Q: The target is cytochrome c from Betaproteobacteria: MRVFNSFTLSLTLLASSTMALADGGGQRLALLPKMATECSACHIAFRPNFLPTSAWKQVMGSLDKHYGTDASLSPADQQEITEWIVANSQELGEAPPDNRITKAFWFTRKHGTNHVKADVWRRSSVKSPTNCQACHVDAANGDFNEHNIRIPR

The starting minibinder is: MTEKERAKFKEFLLALSALLPRKDRRELQRLVAEGDFDFDPEELLALYSEFRRALEKNKDDPEKRREAVKKFIRIVGQDLFMDLMGEI

A: Every structure and outcome here comes from a prediction model, with no measurement of binding behind it.

Q: The first trial changes binder leucine 31 to glutamate and phenylalanine 81 to leucine. Leu31 grazes the target's Gln90 and Leu92, while Phe81 rests against its Asn49 and Gln90. What happens?

A: The variant scores far below the starting design, which remains the template for further mutations. No reliable pose emerges. A charge near the target's Leu92 may be costly, but the two mutations cannot be separated.

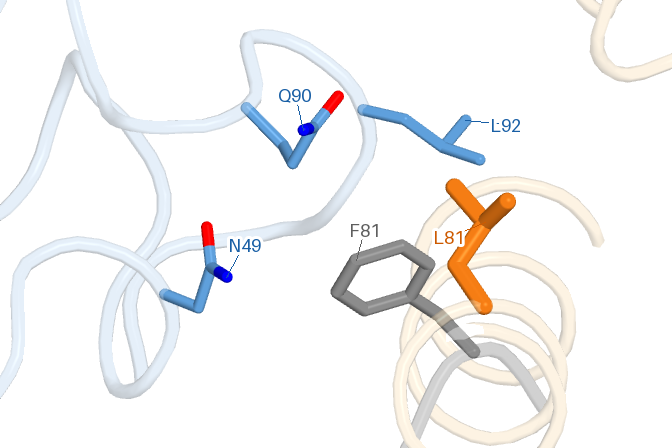
Phenylalanine 81 to leucine near target Asn49, Gln90 and Leu92, with the old side chain gray, the new orange and target residues blue. Only one of the repeated predictions is pictured each time, with dashes for its possible hydrogen bonds; the description keeps to bonds found in a majority of the models.

Q: What about glutamate 87 to tyrosine? This binder loop residue brushes the target's Arg47, Asn49, Phe50, Lys110 and Phe144.

A: It scores far below the template, with no dependable placement. Such faint contacts do not explain the loss.

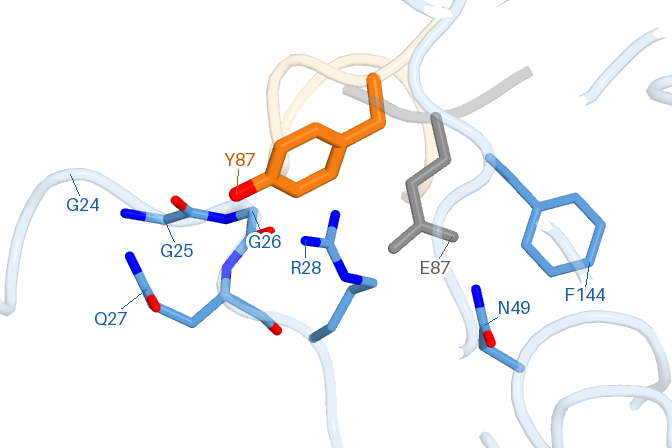
Glutamate 87 to tyrosine, overlaid on the earlier pose near target Arg28, Asn49 and Phe144.

Q: Next come arginine 22 to glutamate and glutamine 78 to histidine. Arg22 has no lasting target contact; Gln78, in binder helix 4, lies against the target's Pro52.

A: This pair scores above the template and replaces it. His78 hydrogen-bonds to the backbone of target Asn49 and packs against its Leu51 and Gln90, while Glu22 stays uninvolved. A ring that both packs and hydrogen-bonds plausibly suits this spot, though neither mutation is tested alone.

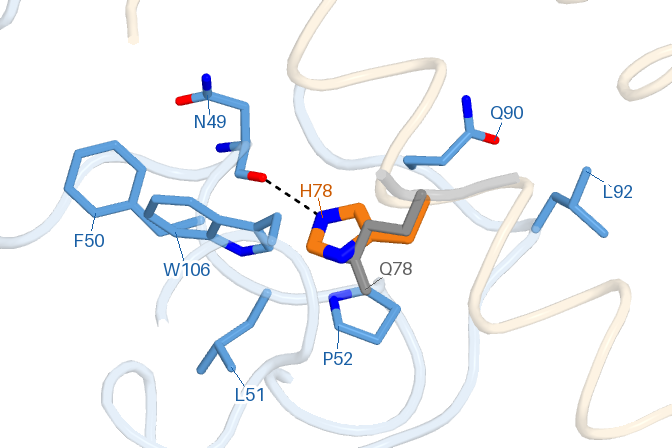
Glutamine 78 to histidine among target Asn49, Leu51, Pro52 and Gln90.

Q: Now take leucine 31 to threonine, glutamate 43 to leucine and histidine 78 to tyrosine. Leu31 and His78 sit as described; Glu43 salt-bridges the target's Arg109 and hydrogen-bonds its His115.

A: The result falls far below the template, and the pose is uncertain. Leucine cannot make those polar bonds, and tyrosine may be too long for histidine's niche.

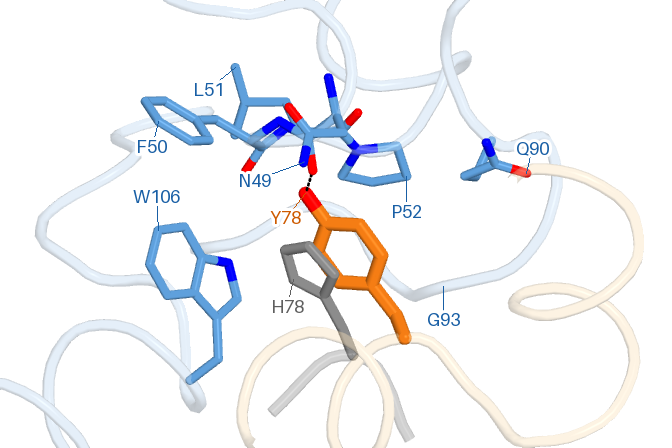
Histidine 78 to tyrosine near target Asn49, Leu51 and Gln90.

Q: And glutamate 42 to arginine, phenylalanine 81 to tryptophan and glutamate 87 to arginine? Glu42 skims the target's Asn114, Phe81 meets its Asn49 and Gln90, and Glu87 now hydrogen-bonds that Asn49.

A: Together they score far below the template. The binder shifts: Arg42 still skims target Asn114, Trp81 keeps only Gln90, and Arg87 finds no stable partner. Losing hold of target Asn49 may contribute.

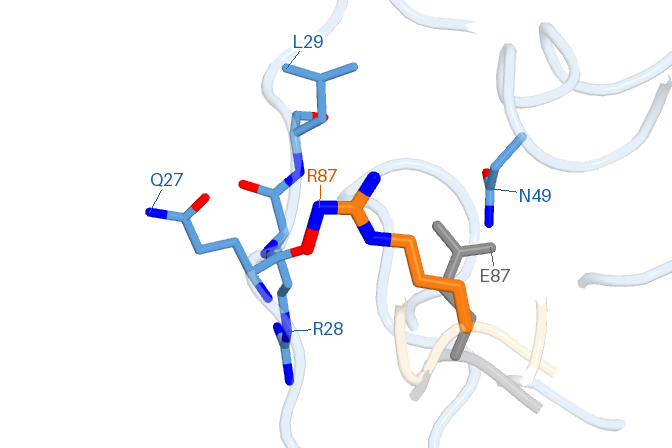
Glutamate 87 to arginine near target Arg28 and Asn49, with the old binder overlaid on the new pose.

Q: Suppose we change leucine 31 to serine, aspartate 79 to tryptophan and methionine 82 to glutamine. Leu31 is peripheral. Asp79 touches the target's Phe105 and Trp106 and salt-bridges its Arg109; Met82 nestles against its Asn49, Phe50 and Trp106.

A: That lands far below the template, without a convincing pose. Removing a charge pair and putting a polar group against aromatic rings could each hurt.

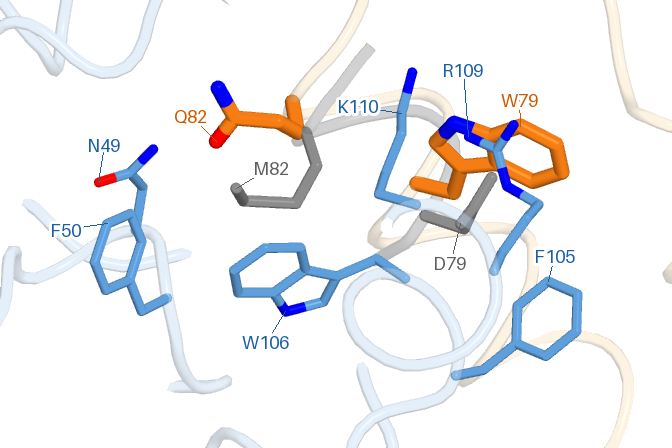
Aspartate 79 to tryptophan and methionine 82 to glutamine, overlaid on the earlier pose near target Phe50, Trp106 and Arg109.

Q: How does glutamate 87 to tyrosine fare on this template, where the glutamate hydrogen-bonds target Asn49?

A: Again it scores far below, with no trustworthy pose. Losing that bond may matter, but the earlier drop occurred without it.

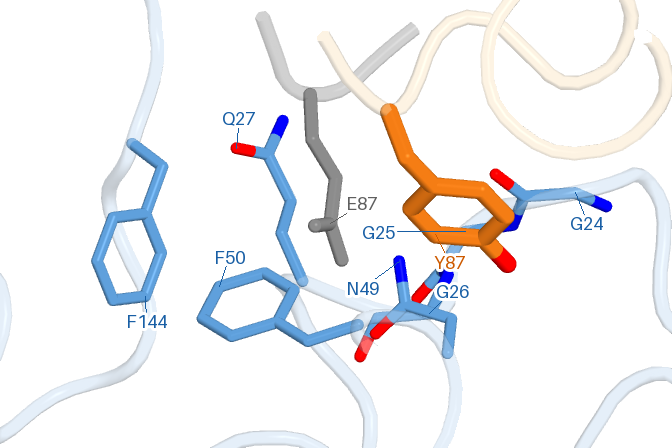
Glutamate 87 to tyrosine, overlaid on the earlier pose near target Gln27, Asn49 and Phe144.

Q: What of arginine 30 to leucine with isoleucine 75 to histidine? Arg30 makes no regular target contact; Ile75 leans on the target's Glu94 and Phe105.

A: The score is far below the template's, and the binder cannot be placed reliably. A more polar residue may suit the target's Phe105 poorly, though either mutation could be responsible.

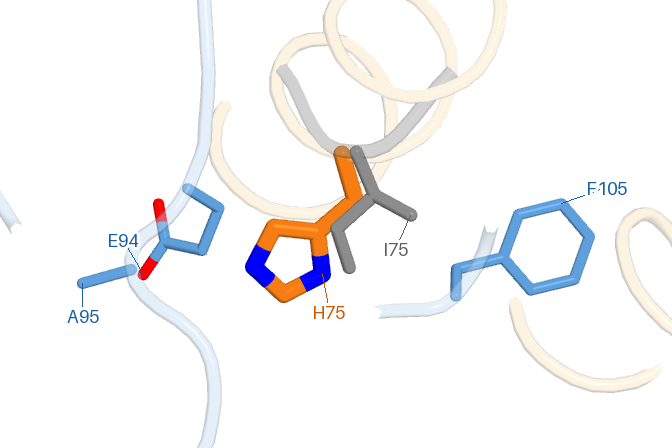
Isoleucine 75 to histidine, overlaid on the earlier pose near target Glu94 and Phe105.

Q: Consider aspartate 24 to alanine, aspartate 38 to phenylalanine and aspartate 40 to serine. Respectively, they pack against the target's Leu92, graze its Arg109 and hydrogen-bond its Asn114.

A: This variant scores far below the template and has no clear pose. Stripping negative charge near the target's Arg109 is one possible cause.

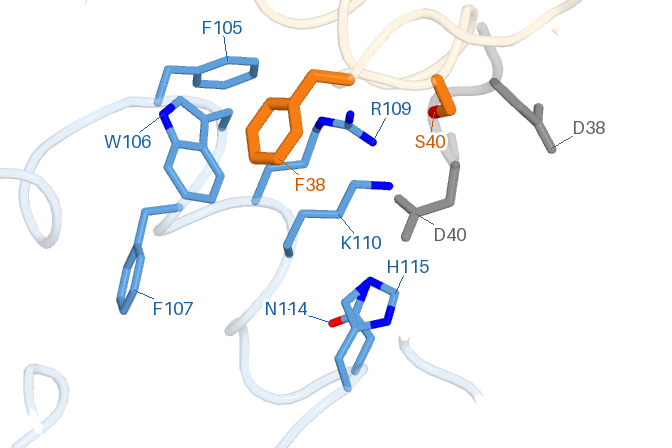
Aspartate 38 to phenylalanine and aspartate 40 to serine, overlaid on the earlier pose near target Arg109 and Asn114.

Q: Then arginine 74 to histidine, methionine 82 to arginine and glutamate 87 to asparagine? Arg74 lies along the target's Gly93 and Glu94, Met82 meets its Asn49, Phe50 and Trp106, and Glu87 bonds to that Asn49.

A: They score far below the template, leaving the pose unresolved. As in the glutamine variant, a hydrophobic residue at binder position 82 turns polar, a likely but unisolated cost.

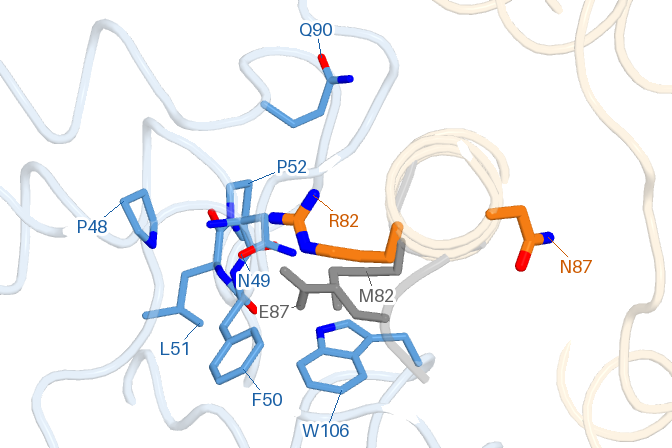
Methionine 82 to arginine and glutamate 87 to asparagine, overlaid on the earlier pose near target Asn49, Phe50 and Trp106.

Q: What does methionine 85 to asparagine do? Met85, in binder helix 4, rests on the target's Gly26.

A: It scores above the template and is carried forward. Asn85 only brushes target Asn49, which hardly explains the gain. Perhaps the shorter side chain lets the binder's tail settle, since its Glu87 now salt-bridges target Arg28 and makes a backbone hydrogen bond with target Asn145.

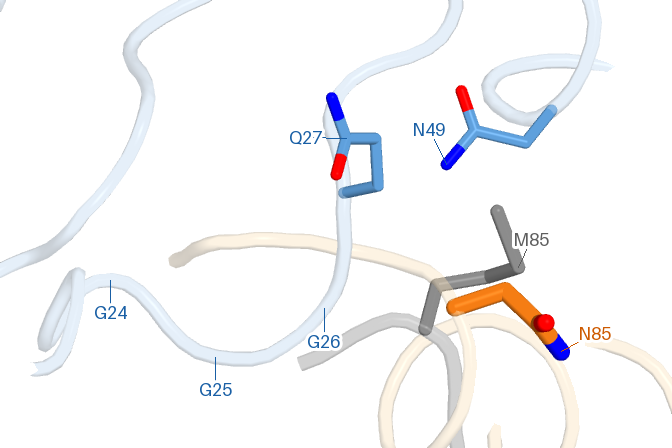
Methionine 85 to asparagine near target Gly26 and Asn49.

Q: Next are lysine 23 to tyrosine, lysine 71 to arginine and glutamate 87 to aspartate. Lys23 salt-bridges the target's Glu91, Lys71 touches its Glu94, and Glu87 holds its Arg28 and Asn145.

A: The combination ends up far below the template, with no credible pose. Tyrosine forfeits a salt bridge, and the shorter aspartate may not reach target Arg28.

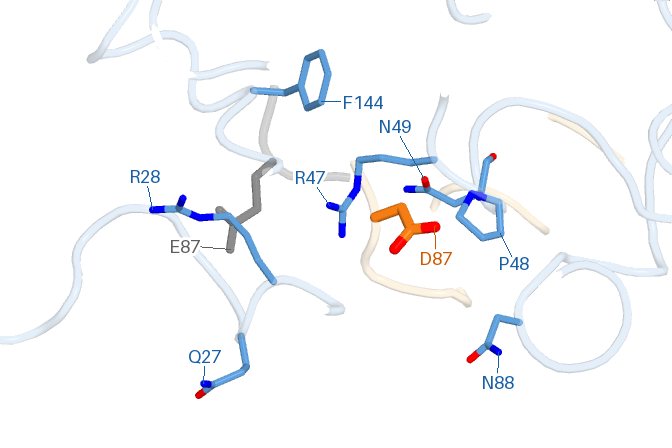
Glutamate 87 to aspartate, overlaid on the earlier pose near target Arg28 and Asn49.

Q: And arginine 26 to alanine, at a binder position with no persistent target contact?

A: It scores about level with the template, which stays. Ala26 is also out of contact, so the side chain seems dispensable, although binder Asp24 now sits near the like-charged target Glu91.

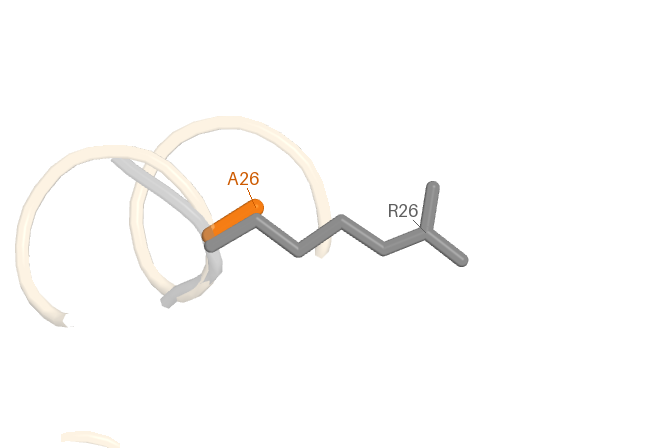
Arginine 26 to alanine, with no target residue close enough to draw.

Q: How about leucine 31 to alanine and glutamate 43 to aspartate? Leu31 grazes the target's Gln90 and Leu92; Glu43 lies against its Arg109.

A: These score below the template. The pose moves, Ala31 loses contact, and Asp43 touches target Phe105 and Arg109. Binder Glu27 loses its hydrogen bond to target Gln90, and binder Phe81 leaves target Asn49. The shorter side chains may reseat the binder less favorably.

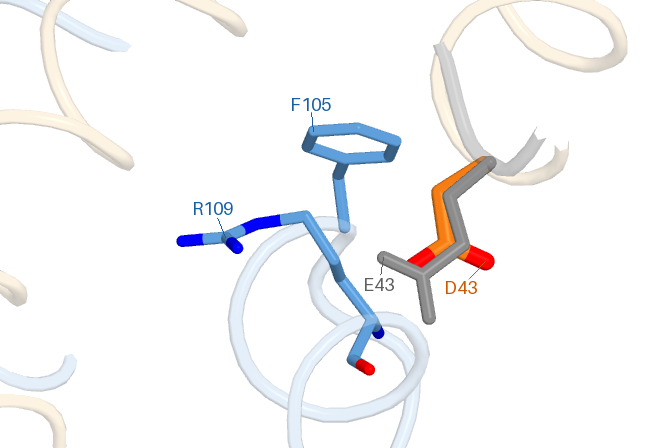
Glutamate 43 to aspartate near target Phe105 and Arg109, with the old binder overlaid on the new pose.

Q: What follows from phenylalanine 81 to isoleucine, where the ring packs against target Asn49 and Gln90?

A: The score is roughly unchanged, and the template is kept. Ile81 meets target Gln90 and Leu92, while binder Glu27 and Leu28 respectively let go of them. It looks like an even trade.

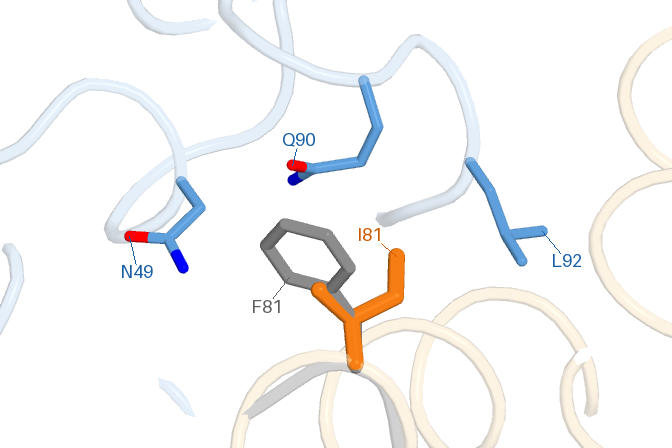
Phenylalanine 81 to isoleucine near target Asn49, Gln90 and Leu92, with the old binder overlaid on the new pose.

Q: Now phenylalanine 39 to histidine, phenylalanine 81 to glutamate and glutamate 87 to arginine. Phe39 touches the target's Arg109, Phe81 its Asn49 and Gln90, and Glu87 its Arg28 and Asn145.

A: The set scores below the template. In a shifted pose, His39 keeps target Arg109, Glu81 only Gln90, and Arg87 only Asn145. Binder Glu27 loses its bond to target Gln90, and binder His78 its packing there. The lost salt bridge and reduced hydrophobic packing may both count.

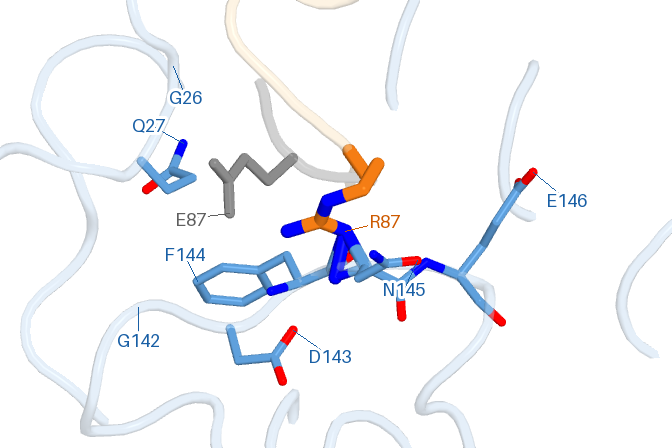
Glutamate 87 to arginine near target Phe144, Asn145 and Glu146.

Q: What about glutamate 87 to tyrosine now, with the glutamate bonded to target Arg28 and Asn145?

A: It comes in below the template. Tyr87 merely skims target Phe144 and Asn145. Binder Phe39 gains contact with target Phe105, apparently too little to offset the lost bonds.

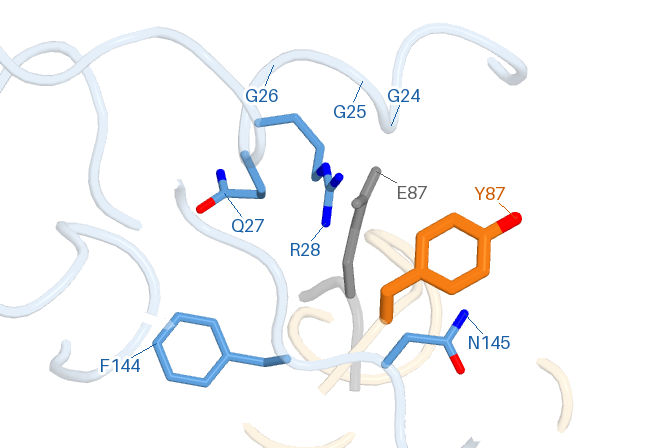
Glutamate 87 to tyrosine near target Arg28, Phe144 and Asn145.

Q: And lysine 57 to glutamate, phenylalanine 81 to isoleucine and glutamate 87 to tyrosine together? Lys57 has no consistent target contact; Phe81 touches target Asn49 and Gln90, and Glu87 holds target Arg28 and Asn145.

A: This scores above the template and becomes the new one. The pose shifts, with Ile81 against target Gln90 and Leu92, Tyr87 against target Asn49, and Glu57 still out of contact. Binder His78 gains a hydrogen bond to target Gln90 and packs on its Gly93, while binder Glu27 and Leu28 lose their contacts. Isoleucine alone is neutral and tyrosine alone unfavorable, so tyrosine may be taking the space phenylalanine vacates beside target Asn49. A contribution from Glu57 cannot be excluded.

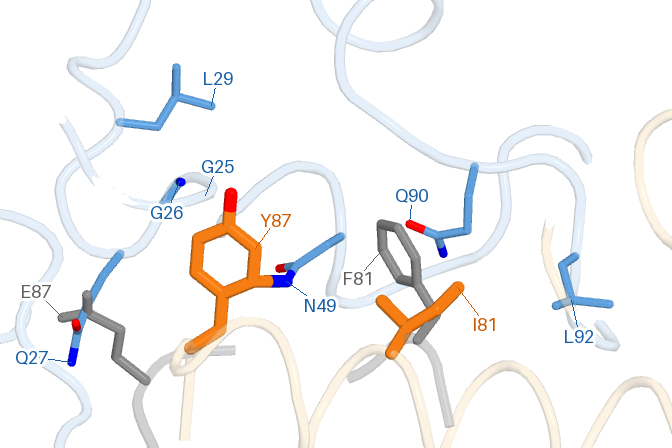
Phenylalanine 81 to isoleucine and glutamate 87 to tyrosine near target Asn49, Gln90 and Leu92.

Q: Which design is best overall?

A: That last one, which scores far above the start and has a confidently predicted interface: MTEKERAKFKEFLLALSALLPEKDRRELQRLVAEGDFDFDPEELLALYSEFRRALEENKDDPEKRREAVKKFIRIVGHDLIMDLNGYI

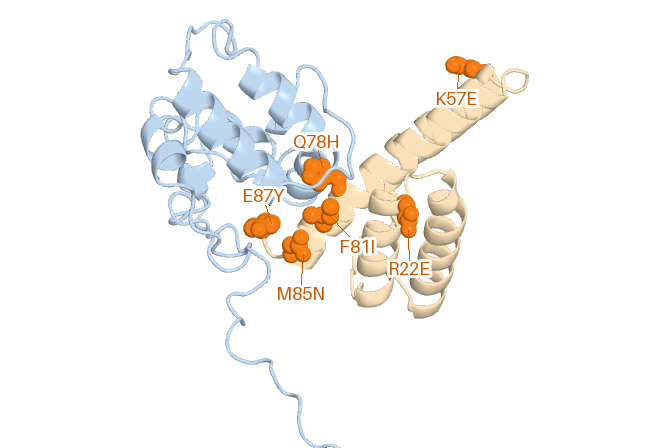
The final complex, with the target pale blue, the binder pale orange and side chains differing from the start as orange spheres.

Q: What does this target want from a binder?

A: The predictions favor an interface centered on binder helix 4. Hydrophobic Ile75 and Met82, helped by Leu44, Leu47 and Ile88, cover the target's Phe50, Phe105 and Trp106. Acidic binder Glu43, Asp79 and Asp83 pair with target Arg109, and Asp83 also with its Lys110. Basic binder Lys23 and Arg74 pair with target Glu91 and Glu94.

Binder position 78 suits histidine, which hydrogen-bonds target Asn49 and Gln90. Position 81 takes phenylalanine or isoleucine, and asparagine beats methionine at 85. Position 87 depends on context: glutamate is preferred alongside Phe81, and tyrosine succeeds only together with Ile81 and Glu57.

The predictions discourage polar replacements at binder positions 75 and 82, removing the charge pairs, and replacing Leu31, though those warnings all rest on combined mutations.